Mutating a nanobody against a ChsH2 zinc ribbon protein

The target is the ChsH2 rubredoxin-like zinc ribbon domain-containing protein from Acidiplasma: MNEMEIYSIYKDYFANSMLPYIKCKNCDYSFYYPRNRCPQCGSDKIEIKKSSGTGEIYSYTVFNNSIWAIVSFPEGFRLYMNIDSAGEPDIGKKIKIKFIDGRPYGSC

The starting nanobody, numbered sequentially along its chain, is: QVQLQESGGGLVQAGGSLRLSCAASGSISGDYDLTWYRQAPGKQREWVATMIDGREIIYASSVEGRFTLSRDNAKNTVYLQMNSLKPEDTAVYYCNLWRGRVDYWGQGTQVTVSS

A model of the two together, with the target as the first chain:
Amino acid sequence: MNEMEIYSIYKDYFANSMLPYIKCKNCDYSFYYPRNRCPQCGSDKIEIKKSSGTGEIYSYTVFNNSIWAIVSFPEGFRLYMNIDSAGEPDIGKKIKIKFIDGRPYGSC
Amino acid sequence: QVQLQESGGGLVQAGGSLRLSCAASGSISGDYDLTWYRQAPGKQREWVATMIDGREIIYASSVEGRFTLSRDNAKNTVYLQMNSLKPEDTAVYYCNLWRGRVDYWGQGTQVTVSS
């Protein structure tokens, strides 16, 4: 499986309002950005899985009223994404993934 | 066990430049996320720039176009080149390495931008 095939599978997940991630079957490392080999150990034994879709704000920045955050997920990966929030969130705030036009956003 | 050492901070006038360094020592194999954070007094830690698994680089919108993240693999060092500095960039800058469930943090380096 090459990286383009992984992106295609991710697109199907997004179309079904599911957040995918990758788990290495050799070293148990979890990551989000499509790779056909584990960044930690180099194994090609990877599995695409469905995330719970809930996470926690680890850090964020605000620019022109847009919130861009690093979100930690309990599956062991982080995602860099926009947050839909009425105001500045606290670090540690729980978020839930929602999808707008096939793109994931954090909602809190 | 990984140890991170930041350097290159200091006092600079607005419009100036600084280059921060993050040197990693200890045993670590494979790729990892390396992130620069900053924290000004009385504010929450703010994400600045990340190199994801040694490949993709993403920047906070407030620094994009002014800051550049780069890597010297021979020295096991990541750099943050900061150009066109503004007083609002004043903060303690922290280097962070993330892999799996473990964060490694440096001690921080002060950047002060005077008007």

All structures here are computer models, and effects on binding are predicted from them, not measured.

What happens when the binder takes R55→V in CDR2 and R99→I in CDR3? The mutant ranks far worse than the starting design, which remains the reference until a mutant beats it. R55 forms a salt bridge with target E3 and lies against target R35 despite their like charges, while R99 hydrogen-bonds to target Q40. Hydrocarbon side chains can make neither polar link, which may be why the mutant cannot be placed reliably on the target.

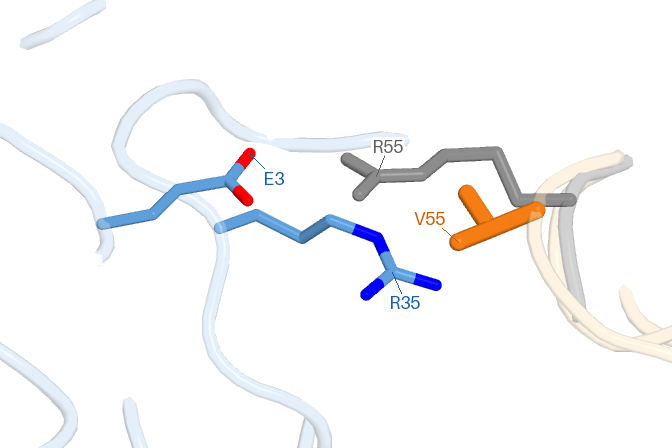
R55→V overlaid on the reference pose near target E3 and R35, with the old side chain gray, the new one orange and target residues blue. Only one of the repeated predictions is pictured each time, with dashes for its possible hydrogen bonds; the text follows the consensus of the predictions, so the two can differ.

Does a polar pair, R55→T and R99→D, fare differently? It too brings a large predicted loss, with no trustworthy binding geometry. Both side chains are much shorter than arginine and neither is positive, so polarity alone seems insufficient.

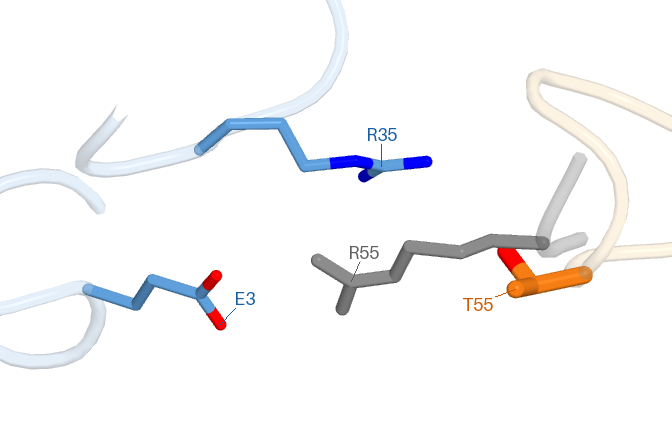
R55→T beside target E3 and R35.

What about I58→Y in CDR2 with W98→L in CDR3? The modelled interaction gets much weaker. In the reference, binder I58 rests on target Y80, and W98 on target R78. The new contacts are uncertain, but leucine gives up an aromatic face of the kind that suits arginine.

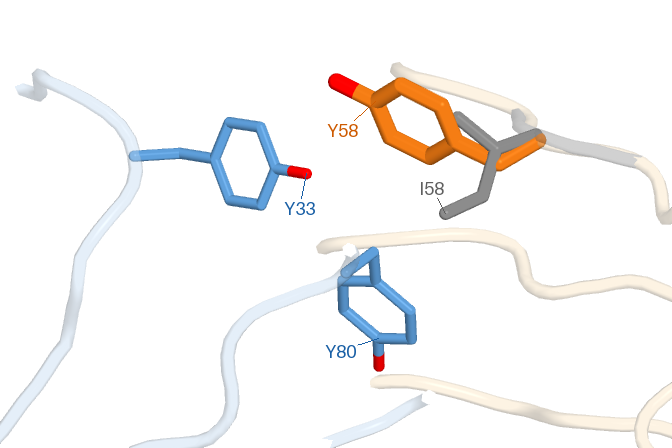
Binder I58→Y overlaid on the reference pose, with target Y33 and Y80.

How does W98→L do alongside R99→I? This mutant ranks far worse and finds no clear placement. CDR3 loses both the ring against target R78 and the hydrogen bond donor for target Q40, and either could matter.

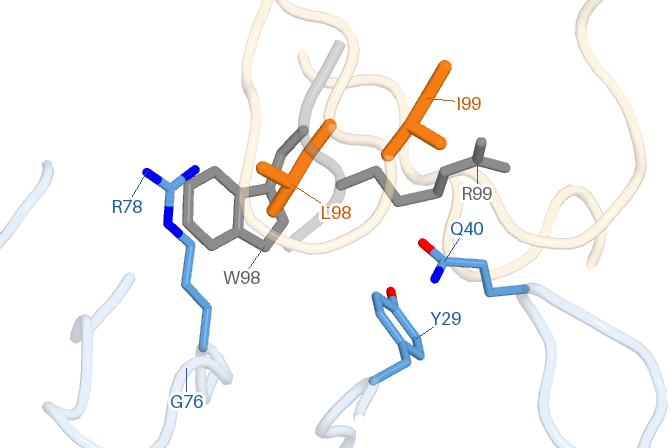
W98→L and R99→I on the reference pose, with target Y29, Q40, G76 and R78.

What follows from G30→F in CDR1 and R101→S in CDR3? A large predicted loss follows. G30 only grazes target P39 and Q40, and R101 hardly reaches target P74. These faint contacts do not explain the result, and the mutant's model is too uncertain to help.

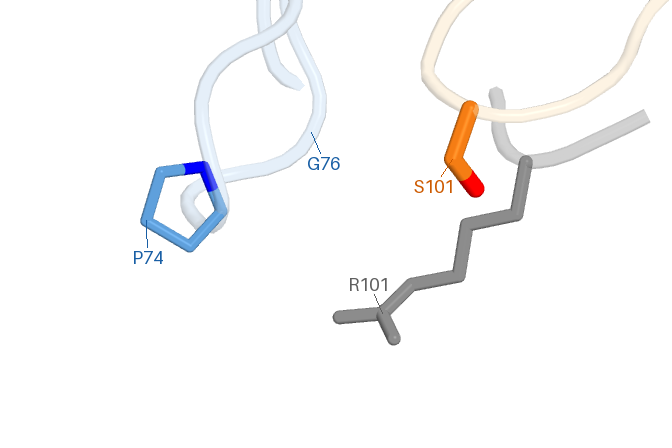
R101→S near target P74 and G76.

Where do E56→Y in CDR2 and W98→F lead? The modelled interaction gets stronger, and this mutant becomes the reference. Position 56 trades a salt bridge with target R35 for contact with target Y33, while F98 keeps a ring against target R78. Target R35 gains a salt bridge to binder D31 and a hydrogen bond to the backbone of binder D53, which may offset the trade. Neither mutation can be credited alone.

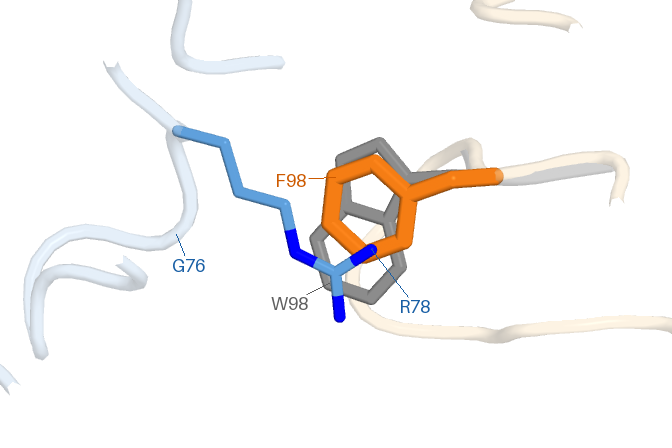
W98→F beside target G76 and R78.

From here, what do R55→K and Y56→T do? They rank far worse, leaving the binding mode unresolved. Lysine keeps the charge that pairs with target E3 but lacks arginine's flat guanidinium group, and threonine removes the ring that meets target Y33.

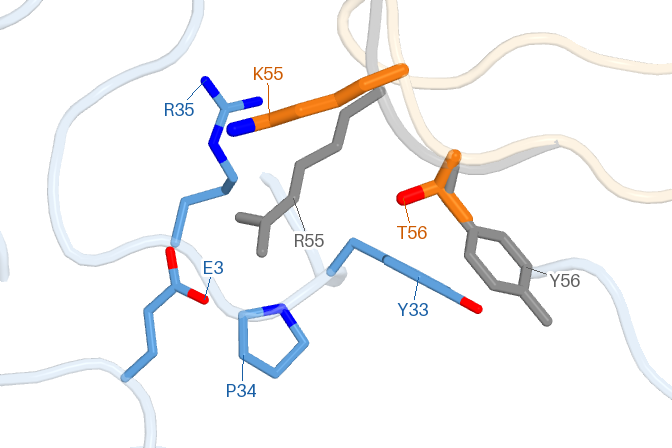
R55→K and Y56→T on the reference pose, with target E3, Y33, P34 and R35.

What if the mutations are I52→D in CDR2 and D103→E in CDR3? The predicted loss is large, and no dependable arrangement emerges. I52 nestles against target Y33 and Y80, probably a poor place to bury a charge. D103 hydrogen-bonds to target Y58 and pairs with target R78, a fit that a longer acid might strain.

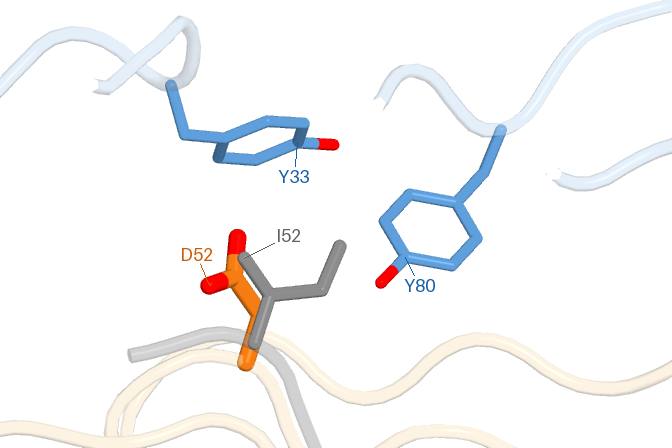
I52→D on the reference pose, with target Y33 and Y80.

How does the binder respond to D33→F in CDR1 with R101→F? Its modelled interaction gets much weaker. In the current reference, D33 hydrogen-bonds to target Y80, while R101 bonds to the backbone of target P74 and E75 and lies over G76. Phenylalanine can make none of these bonds, and where the rings settle is unclear.

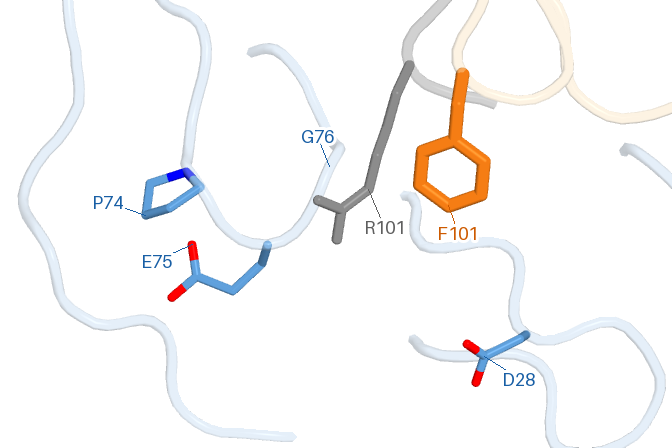
R101→F on the reference pose, with target D28, P74, E75 and G76.

What comes of T50→V in CDR2 with F98→E? The pair ranks far worse and yields no convincing complex. T50 touches target Y80, and valine keeps its size while dropping its hydroxyl. Glutamate could in principle pair with target R78, but it may be a poor substitute for the broad face of F98.

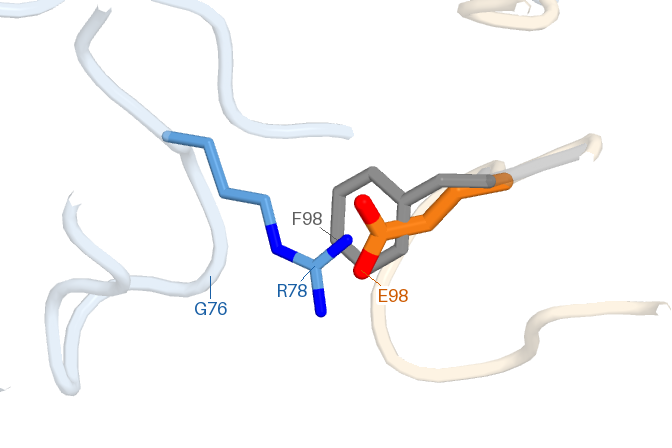
F98→E on the reference pose, with target G76 and R78.

And R55→W with I58→E? The result is a large predicted loss, with the binder's position in doubt. Tryptophan cannot form the salt bridge to target E3, and glutamate puts a charge where a hydrophobic side chain meets target Y80.

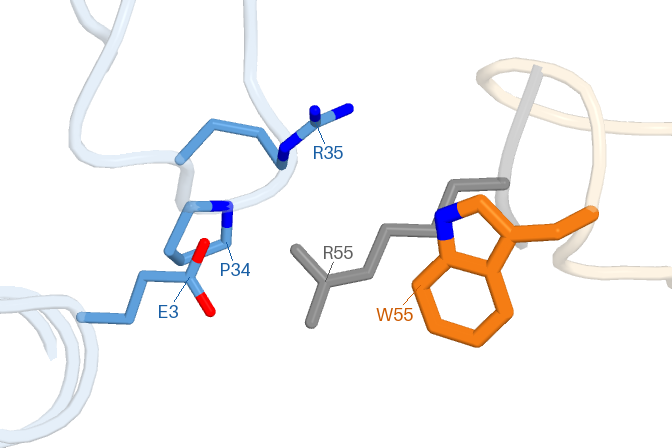
R55→W near target E3, P34 and R35.

What is the effect of R55→E and R101→L? The modelled interaction becomes far weaker, and the new contacts cannot be read reliably. An acid at 55 might suit target R35 but repel target E3, while leucine cannot keep the hydrogen bonds to the backbone of target P74 and E75.

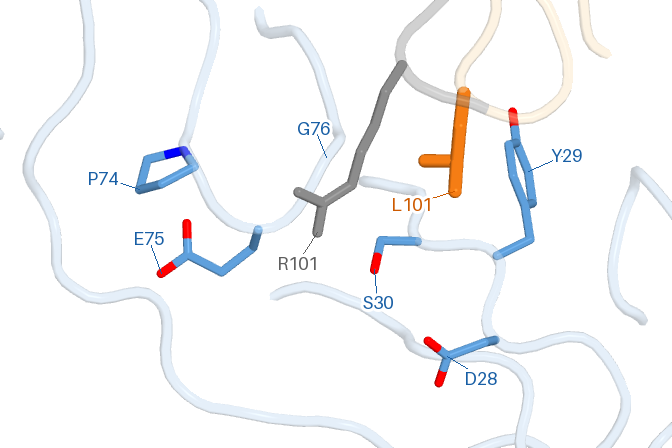
R101→L among target D28, Y29, S30, P74, E75 and G76.

How does D33→F fare with R101→H? It ranks better, and both mutations enter the reference. The binder shifts, and F33, giving up the bond to target Y80, sits against target Y33, I70, R78 and L79. H101 leaves target P74 and E75, contacts target Y29, S30 and G76, and hydrogen-bonds to the S30 backbone. Binder D31 swaps its bonds with target R35 and P39 for one with Y29, the binder's G30 backbone picks up R35, and binder Y37 parts from target Y58.

The earlier D33→F mutant differs only in having phenylalanine at 101, so histidine is what separates the two outcomes, perhaps because its smaller ring can also hydrogen-bond.

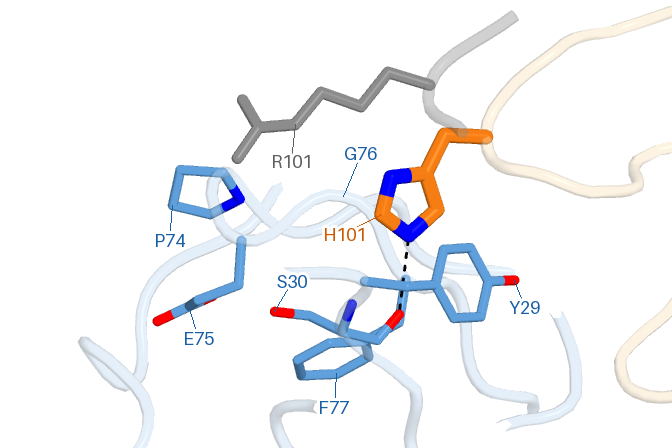
R101→H among target Y29, S30, P74, E75, G76 and F77.

What do F33→S and F98→D bring? They bring a large predicted loss and no settled orientation. Both rings that touch target R78 give way to small polar groups, which probably leaves that patch poorly covered.

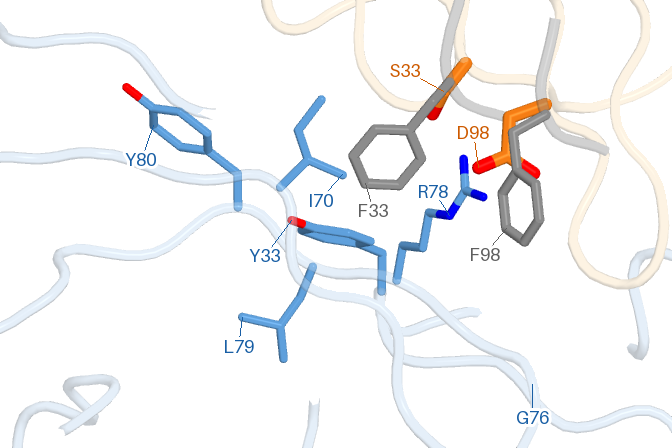
F33→S and F98→D on the reference pose, with target Y33, I70, G76, R78, L79 and Y80.

What about F33→Y with D103→E? This mutant ranks far worse. The tyrosine keeps target I70 and R78 and bonds to the R78 backbone, but loses target Y33 and L79. E103 retains the links to target Y58 and R78 and adds packing against Y58, while binder D31 loses target F31. The lost nonpolar contact may outweigh the new bond, though the longer acid could share the blame.

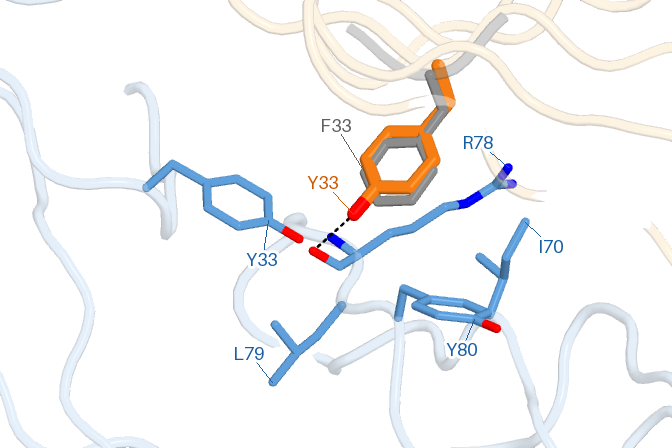
Binder F33→Y with target Y33, I70, R78, L79 and Y80.

How do G30→S and F98→L compare with the reference? The modelled interaction is much weaker. Position 30 loses its backbone bond to target R35 and merely brushes P39, while L98 touches target Y58 and R78. Elsewhere, binder D31, S61 and E64 lose contacts with target F31, V62 and F63 respectively, suggesting that small changes can unsettle distant parts of the interface.

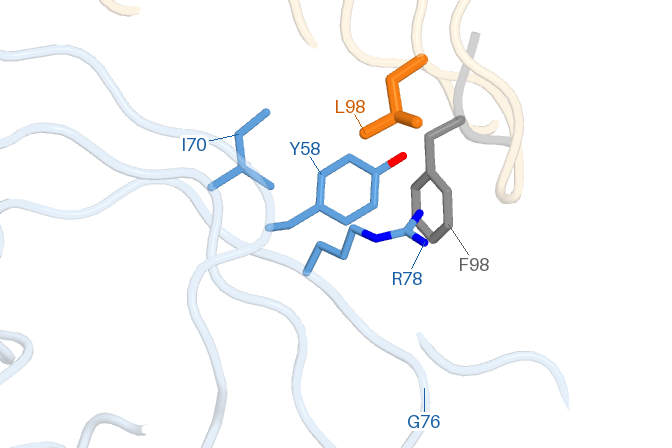
F98→L with target Y58, I70, G76 and R78.

What happens with Y56→F and, in CDR3, N96→V? The predicted loss is large, and the docking becomes uncertain. Y56 now only skims target Y7 and Y33, and N96 scarcely meets target Y58, so the contacts offer little explanation.

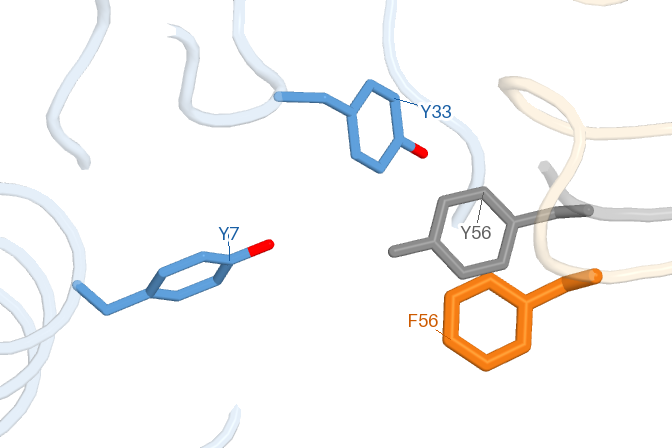
Y56→F near target Y7 and Y33.

Where do Y56→E and F98→Y take the design? They give a predicted gain and are carried forward. The restored E56 has no stable target partner, whereas Y98 stays against target R78 and adds a hydrogen bond to the backbone of target G76. Binder D103 also settles against target Y58. These additions plausibly outweigh the contacts that binder G30, D31 and R55 lose with target R35, F31 and E3 respectively, though neither mutation is tested alone.

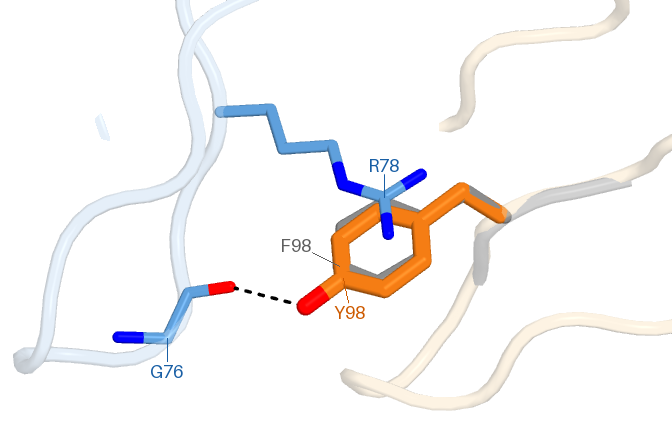
F98→Y beside target G76 and R78.

What does R55→K do together with N96→R? The mutant ranks far worse and cannot be positioned with confidence. R55 now hydrogen-bonds to target Y7, which lysine may do less well. N96 lies just at the edge of target Y58 and R78, where arginine could add crowding and charge repulsion.

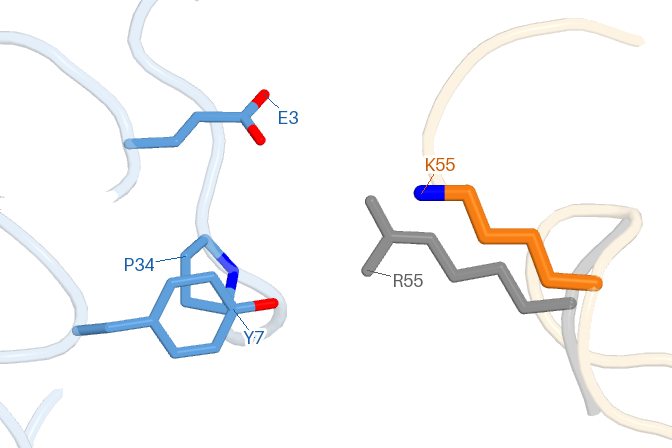
R55→K on the reference pose, with target E3, Y7 and P34.

The best design overall carries D33→F, W98→Y and R101→H, and it ranks far better than the start, with a confidently predicted interface. Its sequence is: QVQLQESGGGLVQAGGSLRLSCAASGSISGDYFLTWYRQAPGKQREWVATMIDGREIIYASSVEGRFTLSRDNAKNTVYLQMNSLKPEDTAVYYCNLYRGHVDYWGQGTQVTVSS

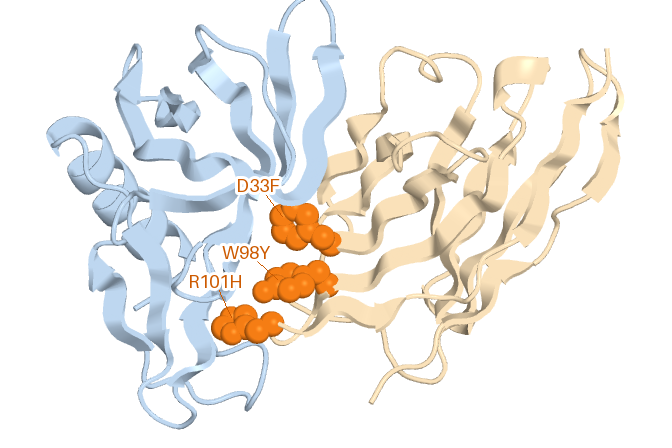
The final complex, with the target pale blue, the binder pale orange and side chains that differ from the start as orange spheres.

The predictions favor a binder that surrounds target R78. That means phenylalanine at binder position 33, also reaching target Y33, I70 and L79; an aromatic ring at 98, with tyrosine adding a bond to target G76; and aspartate at 103, linking target R78 and Y58. Alongside F33, histidine suits position 101 much better than phenylalanine.

In CDR2, the favored design keeps hydrophobic I52 and I58 against target Y80, T50 against target I70, acidic D53 paired with target R35, and R55 bonded to target Y7. Binder D31 meets target Y29 and P39, while framework residues Y37, W47, S61 and E64 line the target strand from S59 to F63.

The predictions argue against removing the rings at 33 and 98, placing acids at 52 or 58, lengthening D103, or replacing R55, G30 or N96. Because every mutant carries two mutations, these are patterns and not isolated effects, best supported where they recur, as with arginine at 55 and an aromatic side chain at 98.